# Mutating a nanobody against a DUF3168 domain-containing protein

The site studied on this DUF3168 domain-containing protein from Alphaproteobacteria posed a mixed chemical problem. Charged, aromatic and small nonpolar side chains lay close together on a helix and nearby loops, so a binder had to cover hydrophobic surface while leaving polar groups with suitable partners. All structures and binding effects described here were computed, and none was measured.

Target sequence: MSAGWELQKAVYDALSVPGVLAAPVYDDVPQGAAMPYVAIGDSTIALAGSKTDDGEDHSLTLHVWSQYAGRRETKELLGQIKAALHGRPLVLSGHALVRLRFDFASDFADVDEQTRHGVIRFAALTNPD

Starting nanobody (VHH): QVQLVETGGGLVQAGGSLRLSCAASGNSISGYNVGWYRQAPGKQRELVAAIFSNGGTKYADSVQGRFTISRDNAKNAVYLQMNSLTPEDTAVYFCNALPSLGSSYREAEDYWGQGTQVTVSS

The two are predicted to dock like this:
């Protein structure tokens, strides 16, 4: 399986461990999902380094959706995601995860119903086994 | 869809060892991420160790280096080897199973065993 898919599976599995997040995590968000929740979002993949036949750089984005009045729930969920993933040696079938590193996080308010949206991004480097 | 039964608990002196077993029935455990949790009286349930369907593991800081989680898909079971036990490890231990992403299982919820008591005397 591709390194991108294996990375997504490993991230989902790590975040779905009971007690890791105070909200459900989805790979495919069901219509009408109750907030708060975490969604695994966009990823991009590029060839890594000067010797690129094997290695890949990944950018992985996760989203937090919350209707809690104020910023606390969103910021706490972003912190939980960071704690669960940054620097962790996740296992990817058929690939080596060389590193997984927090890049940035940000949160914003939507204009309707005081919905808050958090974004957190990680950089990952993978090599084939 | 999967039923879990914990065994291997009991009374042990400090410094001793126990091996917990989480036996599964109904479905193959190979499609599940499995965790051991513990709950001491008056405390919240906490993760002890997890093993993912792909073989990855995670340990609580308090047990790192003392406990080892392993999986045997042929016996449809997950094990927790607990070494160098202290009285602070006294708790009811539960196993939990949740379908891994990409498995053919369609459960929306995790499954819990009934628990096994571990008591470590000083």
């Amino acid at each position: 399986m591709s390194a991108g898919w294996e990375l997504q599976k490993a991230v989902y599995d790590a975040l779905s461990v009971p007690g890791v997040l105070a909200a459900p995590v989805y790979d495919d968000v069901p219509q009408g999902a109750a907030m708060p929740y975490v969604a695994i979002g966009d990823s991009t993949i590029a060839l890594a380094g000067s010797k690129t036949d094997d290695g890949e750089d990944h950018s992985l984005t996760l989203h937090v959706w919350s209707q809690y009045a104020g910023r606390r729930e969103t910021k706490e969920l972003l912190g939980q995601i960071k704690a669960a993933l940054h620097g962790r040696p996740l296992v990817l079938s058929g690939h080596a995860l060389v590193r997984l590193r927090f890049d940035f996080a940000s949160d914003f308010a939507d204009v309707d119903e005081q919905t808050r949206h958090g974004v957190i991004r990680f950089a990952a480097l993978t090599n084939p086994d | 869809q999967v039923q879990l039964v914990e065994t291997g608990g009991g009374l042990v002196q400090a410094g001793g060892s126990l091996r917990l077993s989480c036996a599964a029935s109904g479905n193959s455990i190979s499609g599940y991420n499995v965790g051991w949790y513990r709950q001491a009286p008056g405390k919240q349930r906490e993760l002890v160790a997890a093993i993912f369907s792909n073989g990855g593991t995670k340990y609580a800081d308090s047990v790192q280096g003392r406990f080892t989680i392993s999986r045997d898909n042929a016996k449809n079971a997950v094990y927790l080897q607990m070494n160098s036990l202290t009285p602070e490890d006294t708790a009811v231990y539960f196993c939990n199973a949740l379908p891994s992403l990409g498995s053919s299982y369609r459960e929306a919820e995790d499954y819990w065993g009934q628990g096994t008591q571990v008591t470590v005397s000083s």

Residues were numbered sequentially along each chain, not by an antibody convention. At the start, the nanobody's Asn33 (CDR1) and the backbone of its Leu101 (CDR3) formed hydrogen bonds with target Asp13. Its Leu47 and Phe52 lay against target Val17, while its Tyr37 and Asn54 hydrogen-bonded to the target backbone at Pro18 and Val91, respectively. Each round was compared with the parent sequence, meaning the best design up to that point.

Round 1. The CDR2 mutation G56T ranked worse than the parent sequence and was dropped. Gly56 had only grazed target Val91, and the threonine variant could not be placed reliably on the target. A branched side chain may have crowded this spot or disfavored a backbone shape open to glycine.

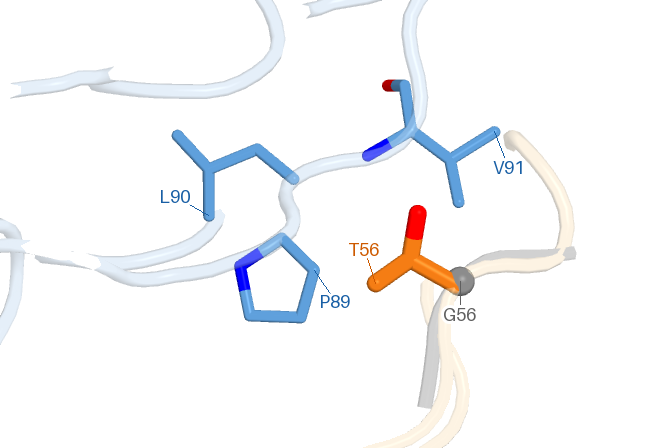
G56T is overlaid on the parent pose near target Pro89, Leu90 and Val91, with the old side chain gray, the new one orange and target residues blue. Throughout, dashed lines are the polar contacts of just the one model drawn; only those that persist from model to model count as bonds in the text.

Round 2. With S100D in CDR3, predicted affinity fell, so serine was retained. Ser100 had sat at the edge of target Asp13, and the variant gave no dependable binding geometry. Repulsion between neighboring carboxylates was a plausible cause.

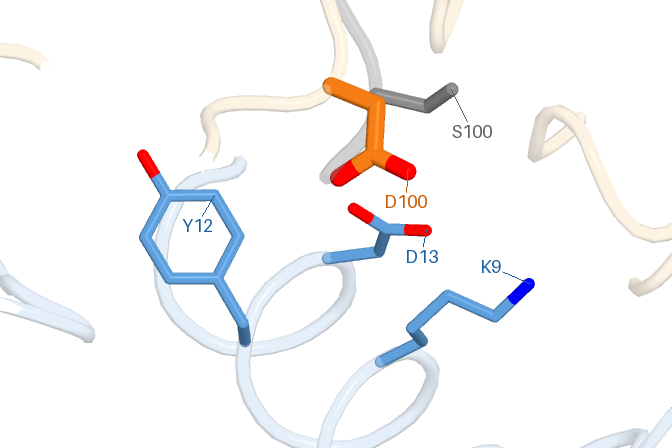
S100D is overlaid on the parent pose beside target Lys9, Tyr12 and Asp13.

Round 3. The CDR3 pair L98F and S100K ranked lower and was discarded. Leu98 had rested against target Ser16 and Ser100 had brushed target Asp13, but the positions of their larger replacements were uncertain. Lysine might in principle complement the aspartate, although its effect could not be separated from that of the phenylalanine.

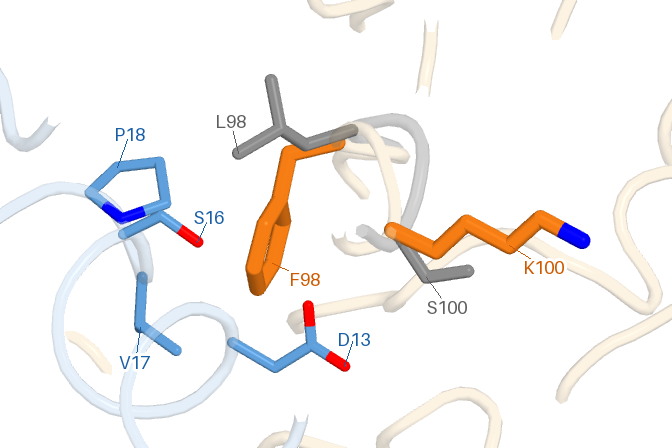
L98F and S100K are superimposed on the parent pose with target Asp13, Ser16, Val17 and Pro18.

Round 4. F52L in CDR2 was expected to reduce affinity and was not kept. The phenylalanine ring had spanned target Asp13, Ala14 and Val17, whereas the leucine variant had no well-defined placement. Leucine preserved hydrophobicity but probably could not replace the broad, flat face of the ring.

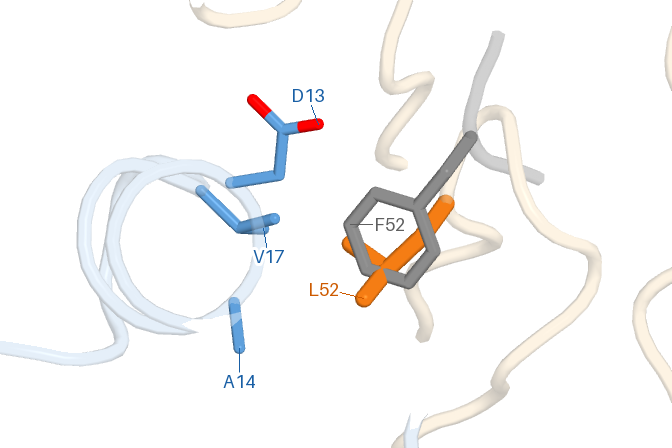
F52L is shown with target Asp13, Ala14 and Val17.

Round 5. N33V in CDR1 together with G102Y in CDR3 was inferior by the score, and neither was retained. Valine could not supply the side-chain hydrogen bond that Asn33 had made to target Asp13, and tyrosine added bulk where Gly102 had skimmed target Trp5. The modelled complex was unreliable, and either mutation could have been responsible.

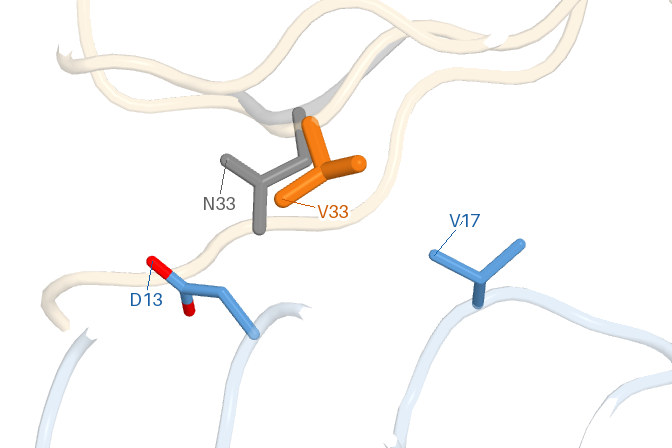
N33V is overlaid on the parent pose near target Asp13 and Val17.

Round 6. L101F in CDR3 ranked worse, so leucine stayed. Leu101 had nestled among target Trp5, Lys9, Tyr12 and Asp27, and no trustworthy arrangement emerged for phenylalanine. Despite the aromatic neighbors, a larger, rigid ring apparently suited this space less well.

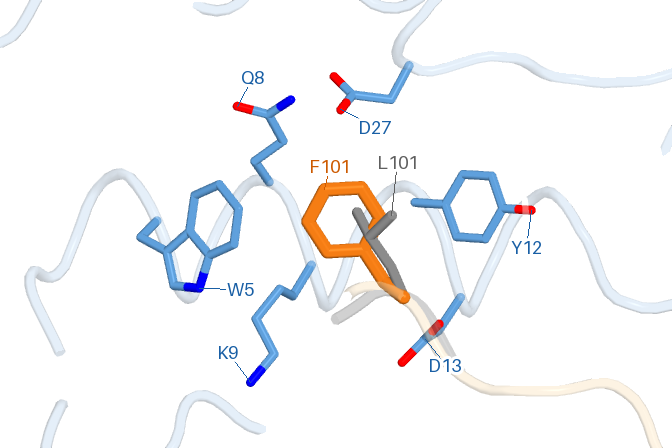
L101F is shown among target Trp5, Gln8, Lys9, Tyr12, Asp13 and Asp27.

Round 7. N96S, at the base of CDR3, lowered predicted affinity and was rejected. Asn96 had made only marginal contact with target Pro18, and the variant's placement was unresolved. So slight a contact did not explain the loss.

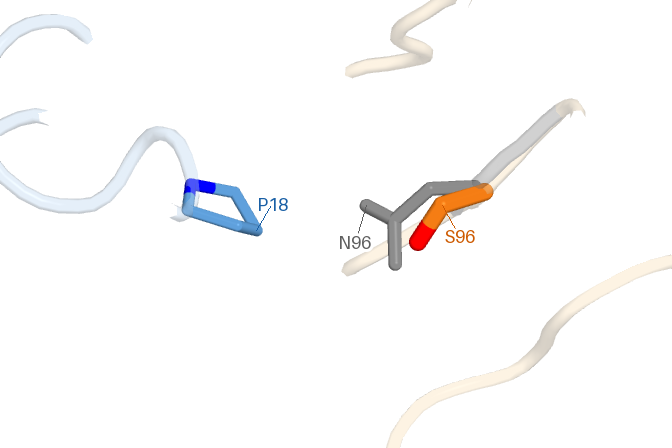
N96S is superimposed on the parent pose beside target Pro18.

Round 8. L101V ranked below the parent sequence and was set aside. The variant lacked a credible binding mode. Valine, shorter and branched nearer the backbone, may have been unable to reach across target Trp5 and Tyr12 as leucine had.

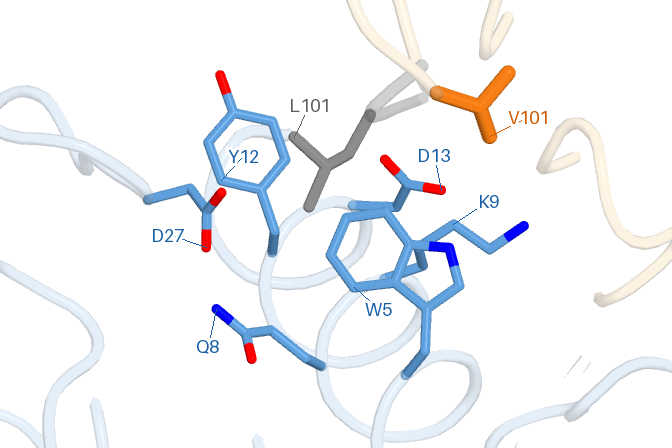
L101V is overlaid on the parent pose among target Trp5, Lys9, Tyr12 and Asp27.

Round 9. D110W in CDR3 left the ranking about unchanged and was not adopted. Aspartate had scarcely reached target Pro18, whereas tryptophan lay against it. Additional nonpolar contact at this position thus brought no evident benefit.

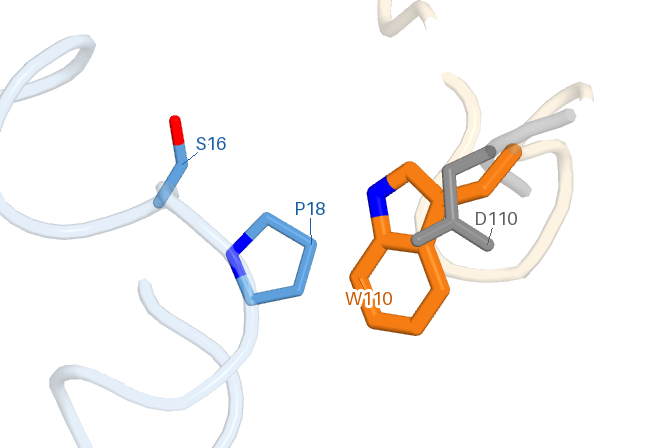
D110W is shown with target Ser16 and Pro18.

Round 10. Predicted affinity fell with L101D, and leucine again remained. The variant could not be positioned with confidence, but it put a negative charge where leucine had met target Trp5, Tyr12 and the acidic Asp27. Together with rounds 6 and 8, this suggested a need for both the shape and the nonpolar character of leucine.

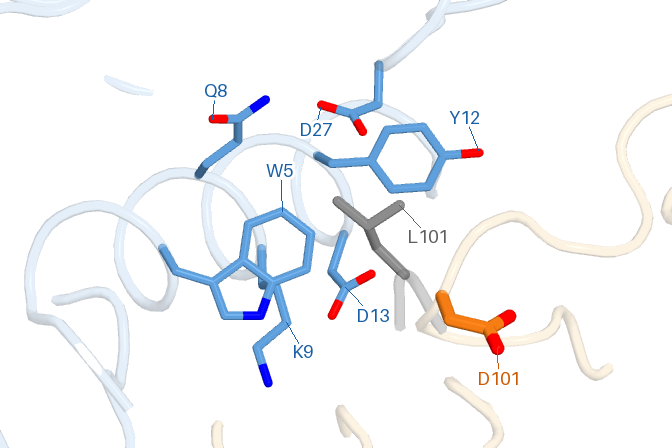
L101D is superimposed on the parent pose among target Trp5, Lys9, Tyr12, Asp13 and Asp27.

Round 11. G56I ranked lower and was dropped. The glancing contact of Gly56 with target Val91 gave way to an uncertain complex. Because polar threonine and nonpolar isoleucine both lost ground, bulk or backbone restriction seemed a likelier cause than polarity.

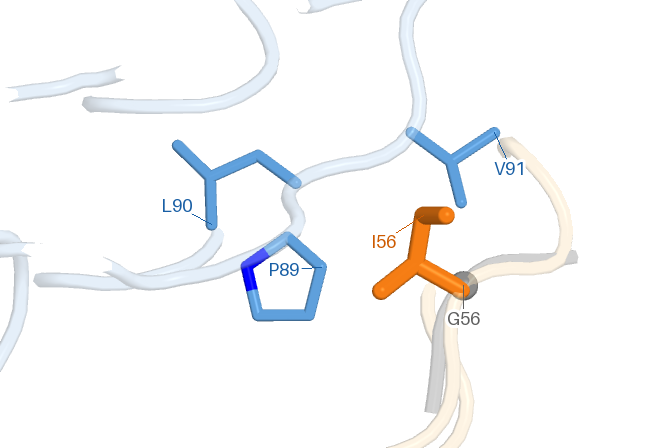
G56I is overlaid on the parent pose near target Pro89, Leu90 and Val91.

Round 12. With A50V in CDR2, predicted affinity rose, and the variant became the parent sequence. Alanine had made no consistent contact with the target, while valine reached target Val17. Its extra methyl groups probably filled out the hydrophobic patch that the nanobody's Leu47 and Phe52 formed around that residue.

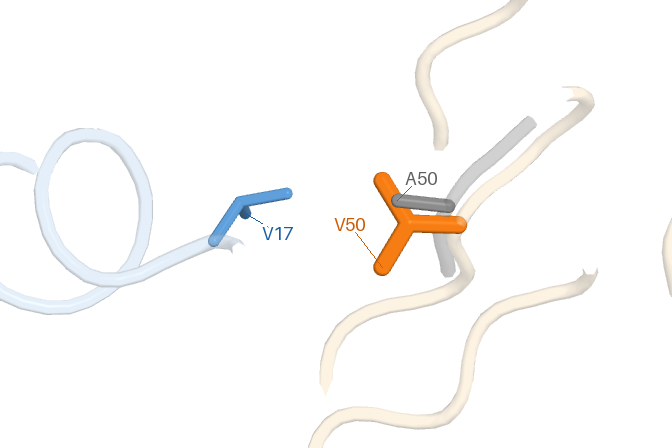
A50V is shown with target Val17.

Round 13. S100D, now on the parent carrying Val50, ranked far worse and was discarded. In this parent Ser100 formed a hydrogen bond with target Asp13, and the aspartate variant again had no reliable placement. Replacing a hydrogen-bond donor with a like-charged group may explain why the loss was larger than in round 2.

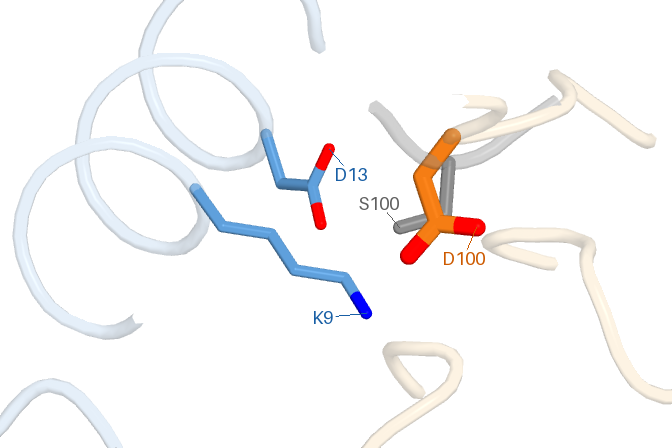
S100D is overlaid on the parent pose beside target Lys9 and Asp13.

Round 14. L98H ranked about level with the parent sequence, which was kept. Histidine lay against target Ser16 as leucine had, suggesting that this contact did not depend on a purely hydrophobic side chain.

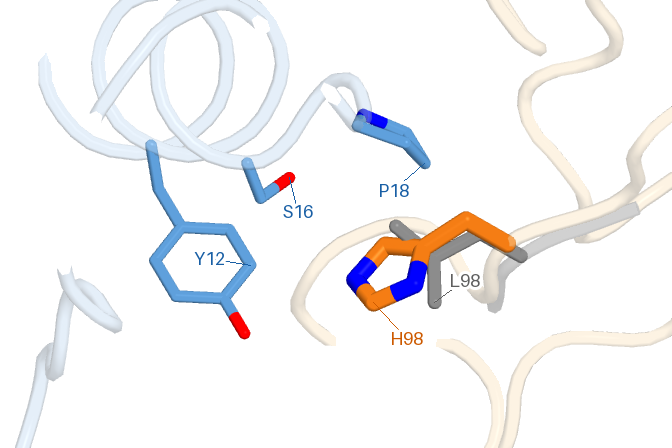
L98H is shown with target Tyr12, Ser16 and Pro18.

Round 15. The CDR3 pair L98V and D110Q was far superior by the score, and both were carried forward. Leu98 had contacted target Ser16, whereas Val98 met target Pro18. Gln110, like the aspartate before it, only brushed that proline. The compact valine may have fitted the nonpolar ring well, and removing a negative charge may also have helped, but neither mutation was tested alone.

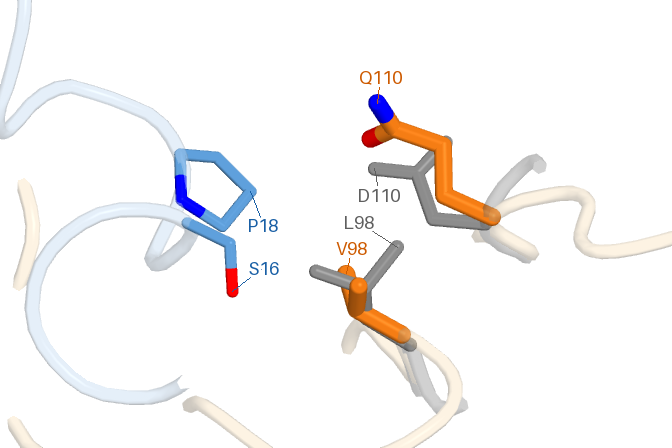
L98V and D110Q are shown with target Ser16 and Pro18.

Round 16. S104P in CDR3 was expected to enhance affinity and was adopted. Neither serine nor proline touched the target consistently, so direct contacts did not explain the gain. Proline may have restricted the loop to a favorable shape.

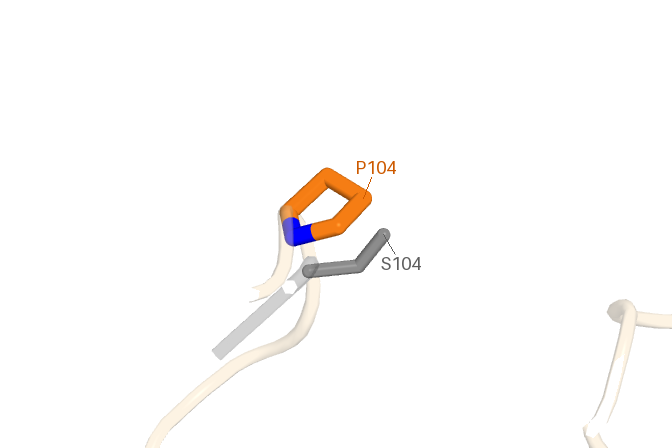
S104P is shown with no target residue near enough to be drawn.

The best design combined A50V, L98V, S104P and D110Q. It ranked far higher than the starting nanobody, and its interface was predicted with confidence.

Final sequence: QVQLVETGGGLVQAGGSLRLSCAASGNSISGYNVGWYRQAPGKQRELVAVIFSNGGTKYADSVQGRFTISRDNAKNAVYLQMNSLTPEDTAVYFCNAVPSLGSPYREAEQYWGQGTQVTVSS

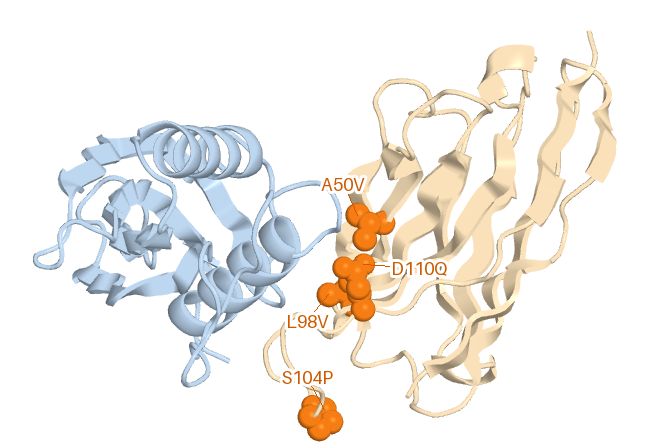
The final complex is shown with the target pale blue, the nanobody pale orange and the side chains that differ from the start as orange spheres.

Overall, the predictions favored close nonpolar coverage of target Val17 and Pro18. In the final model, the nanobody's Leu47, Val50 and aromatic Phe52 gathered around the valine, while its Tyr37, Asn96, Val98 and Trp112 met the proline. Target Asp13 was matched by neutral hydrogen-bond donors from the nanobody: Asn33, Ser100 and the backbone of Leu101. The Leu101 side chain fitted beside target Trp5 and Tyr12. Nearby, the nanobody's Glu107, which was never mutated, lay against target Tyr12, Tyr26 and Asp27 and hydrogen-bonded to the backbone of Asp27 and Asp28.

On the nanobody, the predictions also favored glycine at 56, asparagine at 96, proline at 104, and valine at 98 paired with glutamine at 110. They disfavored aspartate at 100, branched side chains at 56, leucine in place of the ring at 52, and every larger, smaller or charged replacement tried for Leu101.